# Substitutions in a minibinder against the aspartate carbamoyltransferase regulatory chain

The target is an archaeal aspartate carbamoyltransferase regulatory chain.

Target sequence: MQKQNVKIQSIRNGIVIDHITAGRAINVLRILGVDQNFPDTITLAMNVPSNVMGKKDIVKVENRDLDKKEIDQIAIIAPDATINRISQSKVISKEKVVLPDVIVGVVSCPNPKCVTNDPKEKIKSTFTVRSKKPLVLRCRYCERDVS

Starting binder: NKKEERKRLKALEERISKPYEKFMRHVDDLQSLIILDGDDVEPEKLAEYLALKPIAKAIKKPYKATMRVIRRRIRENQ

Modelled complex:
């Protein structure tokens, strides 16, 4: 009676974001634009033991990919995160997020008076990465450090 | 001399830490598969995780103790 082997799939196409800083999975979902109307399966595991980080969060989203801006946003809030891309039920790529040395148009400057926060100006926020651990950014317009 | 000893100690630190970190990352990756896939996880991946988990647990304390000693000796040779 062994006529057919059927592979059971947990996720056919999508992403798994692993090694998220514990407590920050919700922030990752916000970056992905996930709300009550999101049409596909999301699986969230929070405060999972990790041999690498002590504790971590994990997010799995079906039928979704990430663009560069989203990956850079994730790198800011979860700098140790790993992006696993799934296609046809197989991991087709695995990449650690990388903070670029200069971050343009990804996050807003916390100074409300920054020229990049003026809706009349069409100037993108620009930060240099001063430190990665701890994360310290410096706004190029305000010259203020943000941690 | 202190410069040569410091260089030797840093090389020793790296030779020990890199395989440990690679191993621990591998065990973490298996754990993530099990958490996310549940009953759908491949039996071979589950078996590998169950075999490696107690090893990962047992080596943490000796590893941390060894690295503390090496790092202290590095500082003493500044």
């Amino acid at each position: 009676m062994q006529k057919q082997n059927v592979k059971i799939q947990s996720i056919r196409n999508g992403i798994v974001i692993d090694h998220i800083t514990a407590g920050r999975a919700i922030n990752v979902l916000r970056i992905l634009g996930v709300d009550q109307n999101f049409p596909d399966t999301i699986t969230l595991a929070m405060n999972v033991p990790s041999n690498v980080m002590g504790k971590k969060d994990i997010v799995k989203v079906e039928n979704r990919d990430l663009d560069k801006k989203e990956i850079d946003q994730i790198a800011i809030i979860a700098p140790d995160a790993t992006i696993n891309r799934i296609s046809q039920s197989k991991v087709i790529s695995k990449e650690k997020v990388v903070l670029p040395d200069v971050i343009v148009g990804v996050v807003s400057c916390p100074n409300p008076k920054c020229v990049t926060n003026d809706p009349k100006e069409k100037i993108k926020s620009t930060f240099t990465v001063r430190s990665k651990k701890p994360l310290v950014l410096r706004c190029r317009y305000c010259e203020r450090d943000v941690s | 001399n202190k410069k040569e000893e410091r260089k030797r100690l840093k090389a020793l630190e790296e030779r020990i830490s890199k395989p440990y970190e690679k191993f621990m990352r591998h065990v973490d990756d298996l754990q993530s598969l099990i958490i996310l896939d549940g009953d759908d996880v491949e039996p071979e991946k589950l078996a590998e995780y169950l075999a490696l988990k107690p090893i990962a647990k047992a080596i943490k304390k000796p590893y941390k103790a060894t690295m503390r000693v090496i790092r202290r000796r590095i500082r003493e040779n500044q």

All structures and binding outcomes here are computed, and none has been tested by experiment.

## 1. Position 36

Changing the binder's leucine 36 to isoleucine leaves predicted binding about the same. Neither version finds a reliable placement on the target, so this first-helix substitution has no contacts to judge it by. The starting design remains the parent.

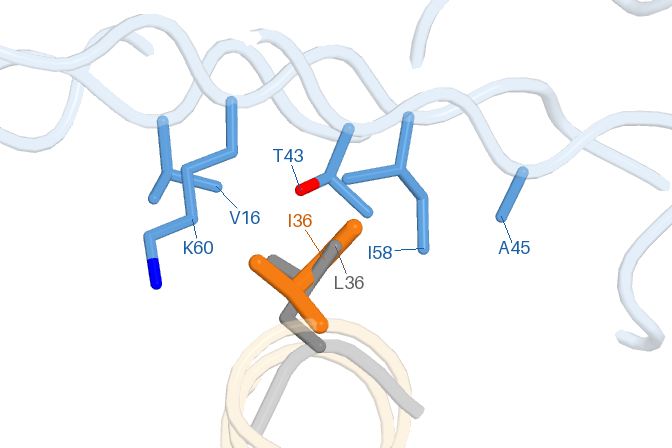
Leucine 36 to isoleucine near target Val16, Ile58 and Lys60, with the old side chain gray, the new one orange and the target blue. Throughout, dashed lines are the polar contacts of just the one model drawn; the description keeps to bonds found in a majority of the models.

## 2. Positions 32 and 40

Serine 32 to alanine, in the first helix, and aspartate 40 to glutamine, in the following loop, make no appreciable difference to the prediction. Removing a hydroxyl and a charge leaves the docking uncertain, and neither substitution is kept.

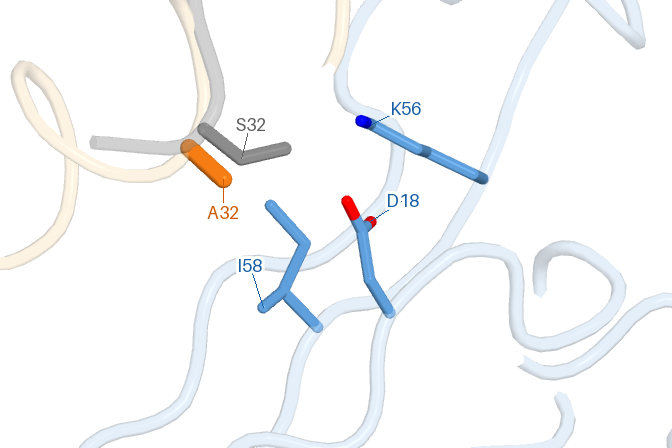
Serine 32 to alanine beside target Asp18, Lys56 and Ile58.

## 3. Position 44

With glutamate 44 to aspartate, predicted binding is again essentially unchanged. This second-helix acid becomes shorter, but the complex is still undefined and the parent stays.

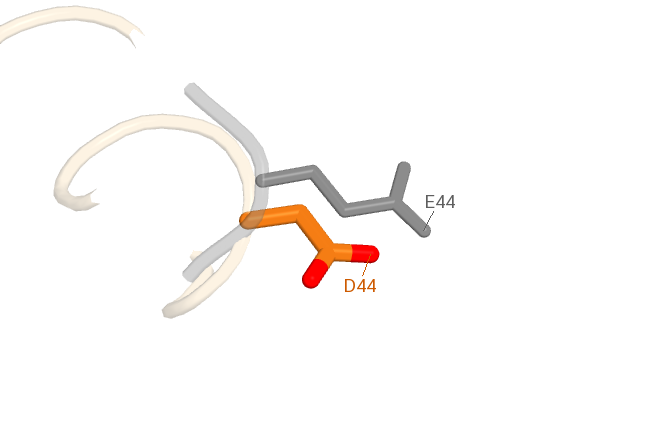
Glutamate 44 to aspartate, with no target residue near enough to draw.

## 4. Position 25

Arginine 25 to tryptophan is predicted to boost binding. The binder now docks credibly, with the indole on its first helix resting against target His19 and Val52. A broad, rigid ring probably suits these loop residues better than a flexible, charged chain. This variant becomes the parent.

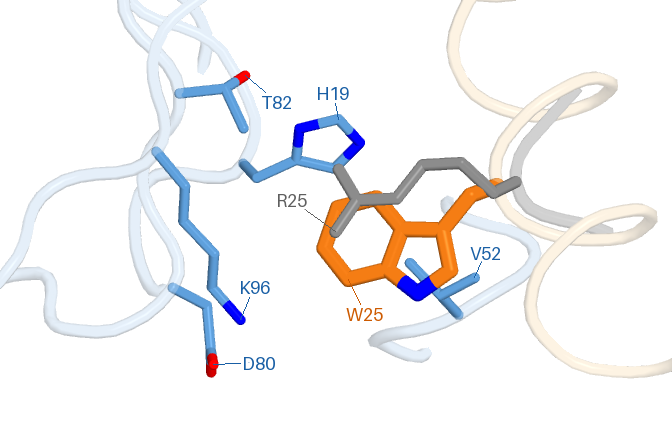
Arginine 25 to tryptophan near target His19, Val52 and Asp80.

## 5. Positions 29 and 36

The variant combining aspartate 29 to glycine with leucine 36 to isoleucine comes out far ahead in the prediction. Binder Asp29 forms a salt bridge with target Lys94 but lies close to the like charge of target Asp18. Glycine removes both interactions and only grazes target Asp18 and His19. At position 36, leucine touches target Val16 and Ile58, while isoleucine also reaches Thr43, Leu44 and Lys60.

Binder Trp25 adds target Met53 and Asp80, and binder Ser32 meets target Ile58, although binder Asp28 loses some contact with target Asn51. Relieved repulsion and fuller packing may each contribute. Both substitutions carry forward.

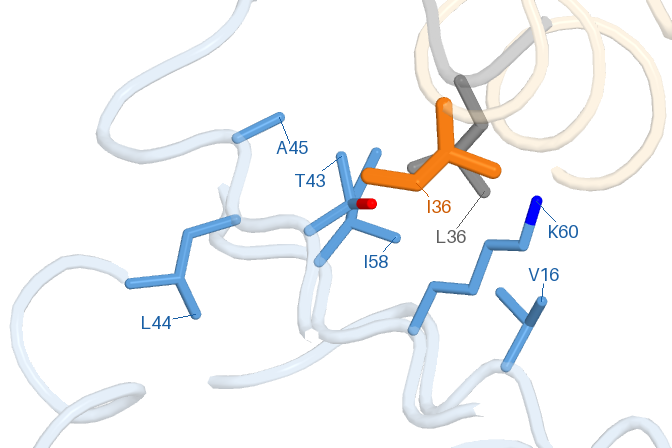
Leucine 36 to isoleucine among target Val16, Thr43, Leu44, Ile58 and Lys60.

## 6. Position 42

Predicted binding is weaker with glutamate 42 to proline. From the binder's loop, glutamate lies against target Lys90 and hydrogen-bonds to the backbone of target Val91. Proline has no polar side chain to do this and merely brushes target Ser89. Binder Leu33 also leaves Val91, suggesting that the glutamate helps hold this edge of the interface together. The parent is retained.

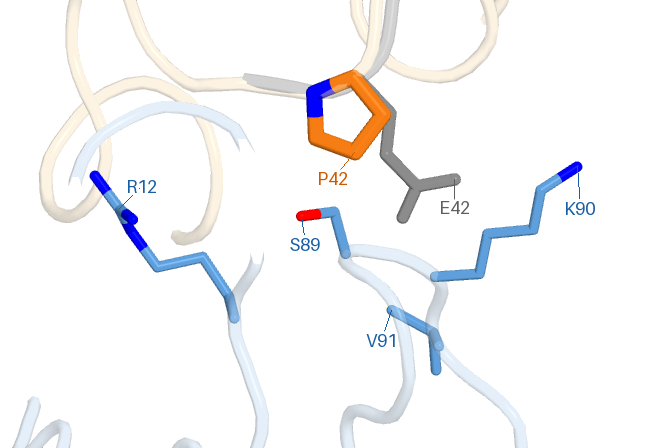
Glutamate 42 to proline near target Ser89, Lys90 and Val91.

## 7. Positions 36 and 42

Together, isoleucine 36 to leucine and glutamate 42 to aspartate are predicted to diminish binding. Leucine gives up target Thr43 and Leu44. Aspartate keeps the charge but seems too short, missing the target's Val91 backbone and scarcely reaching Lys90. Binder Asp40 gains contact with target Ser10, while binder Asp37 loses its salt bridge to target Arg12. Either substitution could be responsible, and both are dropped.

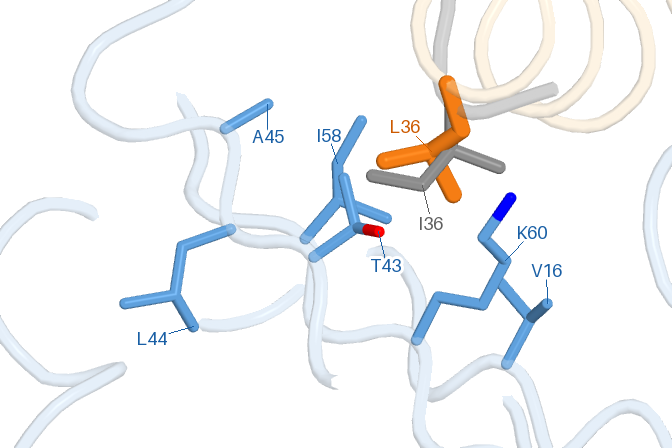
Isoleucine 36 to leucine among target Val16, Thr43, Leu44 and Ile58.

## 8. Positions 28 and 39

The variant with aspartate 28 to serine and aspartate 39 to threonine is predicted to bind worse. Serine still hydrogen-bonds to target His19, Asn51 and Lys56, but loses aspartate's contacts with Ser50 and its salt bridge to Lys56. Loop position 39 has no lasting target contact in either form, so the lost charge at 28 is the likelier cause. The links from binder Asp37 to target Arg12 and binder Lys45 to target Val91 also disappear. The parent stands.

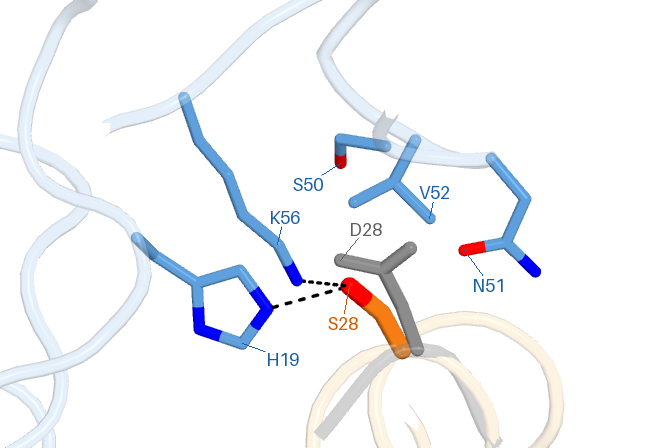
Aspartate 28 to serine beside target His19, Ser50, Asn51 and Lys56.

## 9. Positions 24 and 42

Methionine 24 to arginine, paired with glutamate 42 to glycine, comes out behind in the prediction. Where methionine only skims target Val52, arginine presses against it and hydrogen-bonds to the backbone of target Asn51. Binder Asp40 also pairs with target Arg12. Glycine, however, makes no steady contact, and binder Leu33 and Lys45 come away from target Val91. These losses plausibly outweigh the gains, and neither substitution is kept.

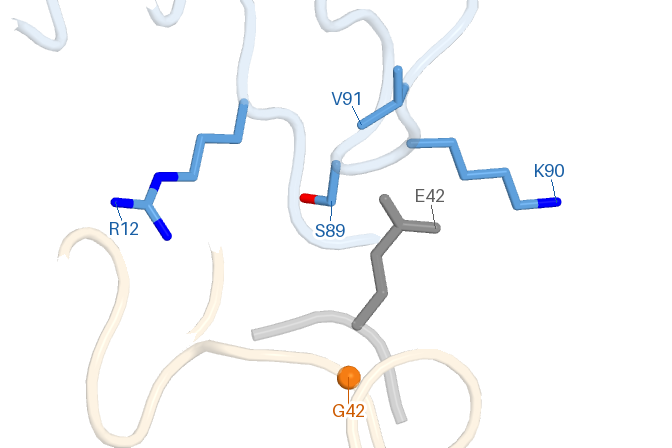
Glutamate 42 to glycine near target Ser89, Lys90 and Val91.

## 10. Positions 35 and 37

Predicted binding is stronger with isoleucine 35 to valine and aspartate 37 to phenylalanine, both late in the first helix. Valine keeps contact with target Ile58 and adds Val48. Phenylalanine trades aspartate's salt bridges to target Arg12 and Lys60 for packing against Val16, Lys60 and Ile86.

Binder Gln31 gains hydrogen bonds to target Lys56 and the Pro49 backbone, and the backbone of binder Ile36 bonds to target Lys60. Binder Leu33 loses target Val16, and binder Lys45 loses target Val91. Covering the nonpolar strand surface appears to be worth more than the charge pairs, though neither substitution can take sole credit. This variant is the new parent.

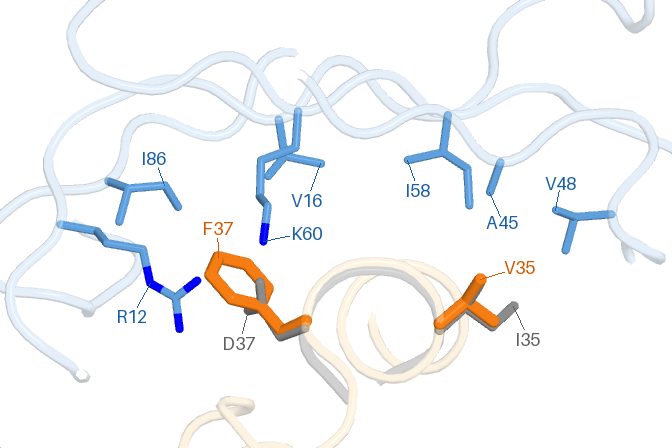
Aspartate 37 to phenylalanine and isoleucine 35 to valine against target Val16, Val48, Ile58, Lys60 and Ile86.

## 11. Position 28

Aspartate 28 to glutamate is predicted to destabilize the complex severely, leaving no dependable docking. The parent's aspartate fits among target His19, Ser50, Asn51, Val52 and Lys56. Since glutamate has the same charge, its extra methylene probably pushes the carboxylate out of this polar network. Aspartate stays.

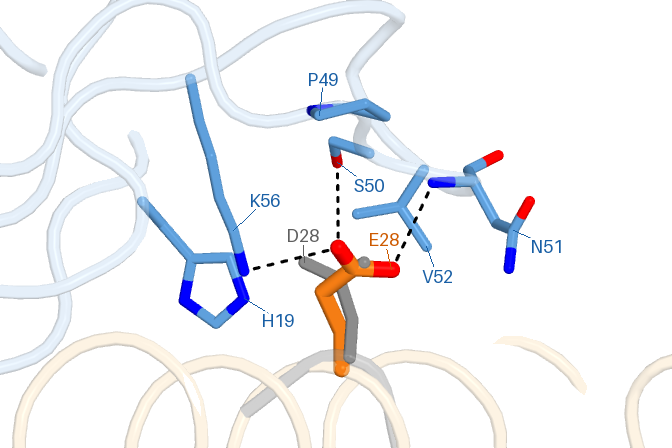
Aspartate 28 to glutamate beside target His19, Ser50, Asn51 and Lys56.

## 12. Position 32

With serine 32 to tyrosine, predicted binding is much weaker and the binder's placement becomes uncertain. Serine hydrogen-bonds to target Asp18 and Lys56 and sits against Ile58. Tyrosine also has a hydroxyl, but carries it on a ring that is probably too bulky for this space. The substitution is discarded.

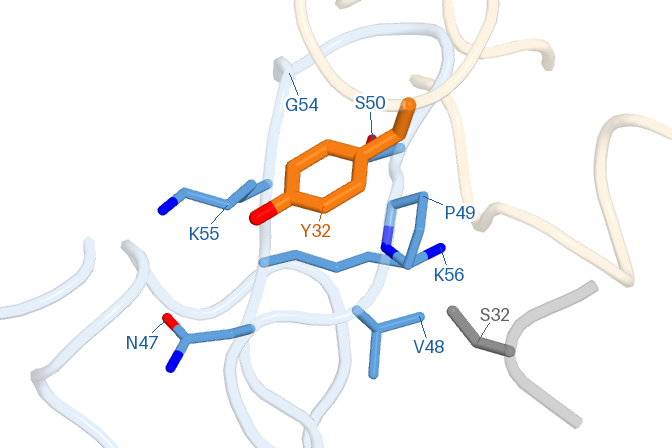
Serine 32 to tyrosine, laid onto the parent's pose, near target Val48, Pro49, Ser50 and Lys56.

## 13. Positions 33 and 42

Leucine 33 to arginine and glutamate 42 to glutamine yield a variant predicted to bind worse. Arginine largely loses leucine's nonpolar contact with target Val91. Glutamine matches glutamate in length, yet misses the Val91 backbone and only brushes target Ser89 and Lys90, hinting that charge matters too. Binder Ser32 also stops packing against target Asp18. The effects cannot be separated, and the parent is unchanged.

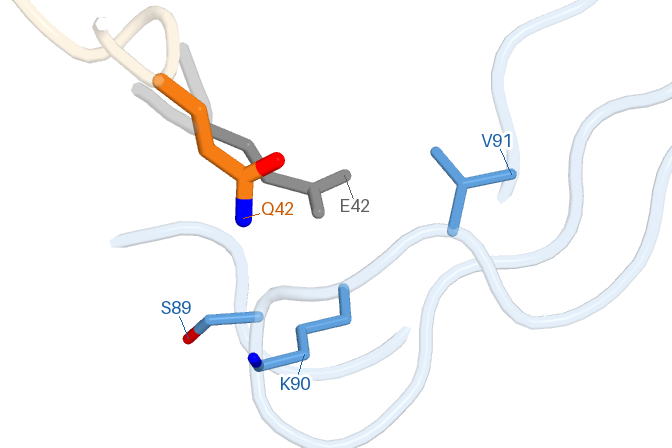
Glutamate 42 to glutamine near target Ser89, Lys90 and Val91.

## 14. Positions 26 and 36

The prediction puts histidine 26 to glutamate with isoleucine 36 to tyrosine far behind the parent. Position 26 hardly contacts target Lys94 in either form. Tyrosine keeps target Ile58 and reaches Val48, but abandons Val16, Thr43 and Lys60.

Binder Gln31 switches from target Pro49 and Lys56 to Asn51, and binder Ser32 loses packing with target Asp18. Binder Leu33 and Phe37 pick up target Val16 and Thr43, respectively. The rearrangement suggests that the large ring unseats the helix. Neither substitution carries forward.

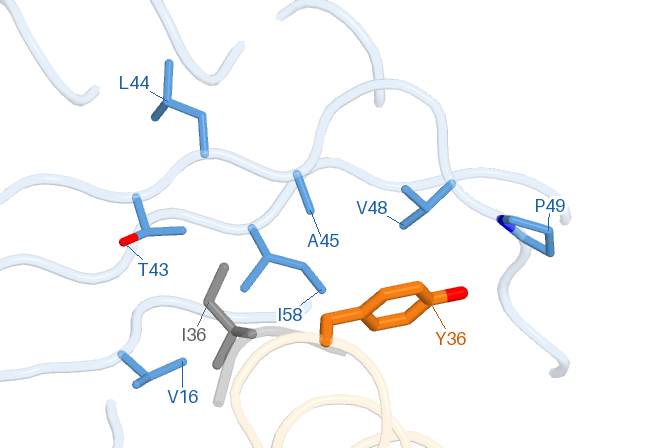
Isoleucine 36 to tyrosine among target Val16, Thr43, Val48 and Ile58.

## 15. Positions 29 and 36

Glycine 29 to aspartate and isoleucine 36 to leucine are predicted to diminish binding sharply, and no reliable complex remains. The pair restores a negative charge where glycine sits beside target Asp18 and removes the isoleucine that covers target Val16, Thr43 and Ile58. Variant 7 docks with leucine, which casts suspicion on the aspartate, but variant 4 docks with both, so the surrounding sequence evidently matters. The parent is kept.

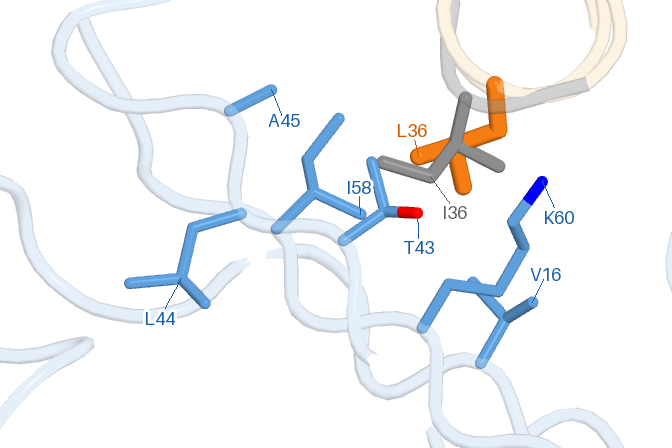
Isoleucine 36 to leucine near target Val16, Thr43, Ile58 and Lys60.

## 16. Positions 29 and 42

Glycine 29 to alanine with glutamate 42 to arginine is predicted to destabilize the complex. Alanine adds only a glancing contact with target Lys94. Arginine still lies against target Lys90, but brings like charges together and loses the bond to the target's Val91 backbone. Binder Ser32 again loses packing with target Asp18. The charge reversal is the more evident liability, though alanine is not tested alone. Both substitutions are dropped.

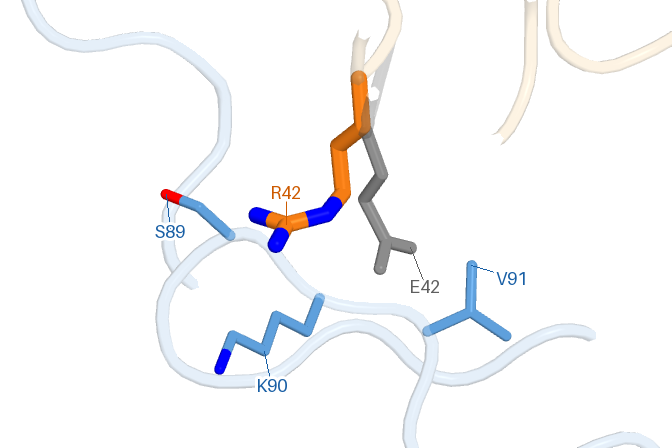
Glutamate 42 to arginine near target Ser89, Lys90 and Val91.

## What the predictions favor

Variant 10 is the best overall, with a confidently modelled interface and far stronger predicted binding than the start. It carries Trp25, Gly29, Val35, Ile36 and Phe37.

Final binder: NKKEERKRLKALEERISKPYEKFMWHVDGLQSLIVIFGDDVEPEKLAEYLALKPIAKAIKKPYKATMRVIRRRIRENQ

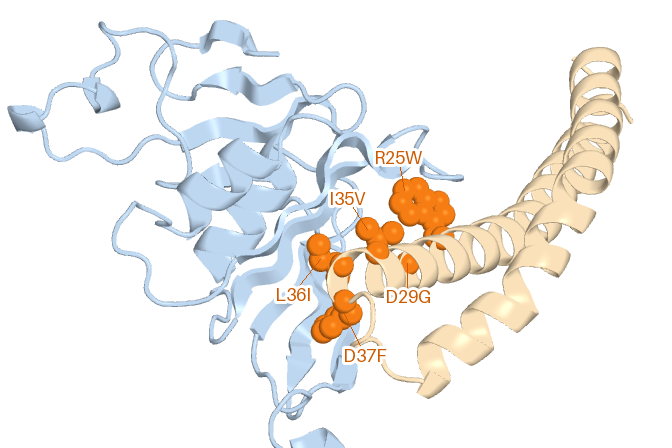
The final complex, with the target pale blue, the binder pale orange and the side chains that differ from the start as orange spheres.

The predictions favor a helix with nonpolar anchors on either side of a polar center. At one end, binder Trp25 covers target His19, Val52, Met53 and Asp80. At the other, binder Val35, Ile36 and Phe37 spread branched and aromatic side chains over target Val16, Val48, Ile58 and Ile86, while binder Leu33 meets target Val91.

The center favors compact residues: a short acid at binder position 28 for target His19, Ser50 and Lys56, a small hydroxyl at 32 for target Asp18 and Lys56, and glycine at 29. Binder Gln31 adds hydrogen bonds alongside. In the loop, binder Asp40 pairs with target Arg12, and position 42 favors glutamate, the only residue tried there that bonds to the target's Val91 backbone.

The clearest things to avoid, by these predictions, are a longer acid at 28, a bulky ring at 32 and the loss of Glu42. Variants with combined substitutions also caution against an acid at 29, a neutral residue at 28, arginine at 33, and leucine or tyrosine at 36.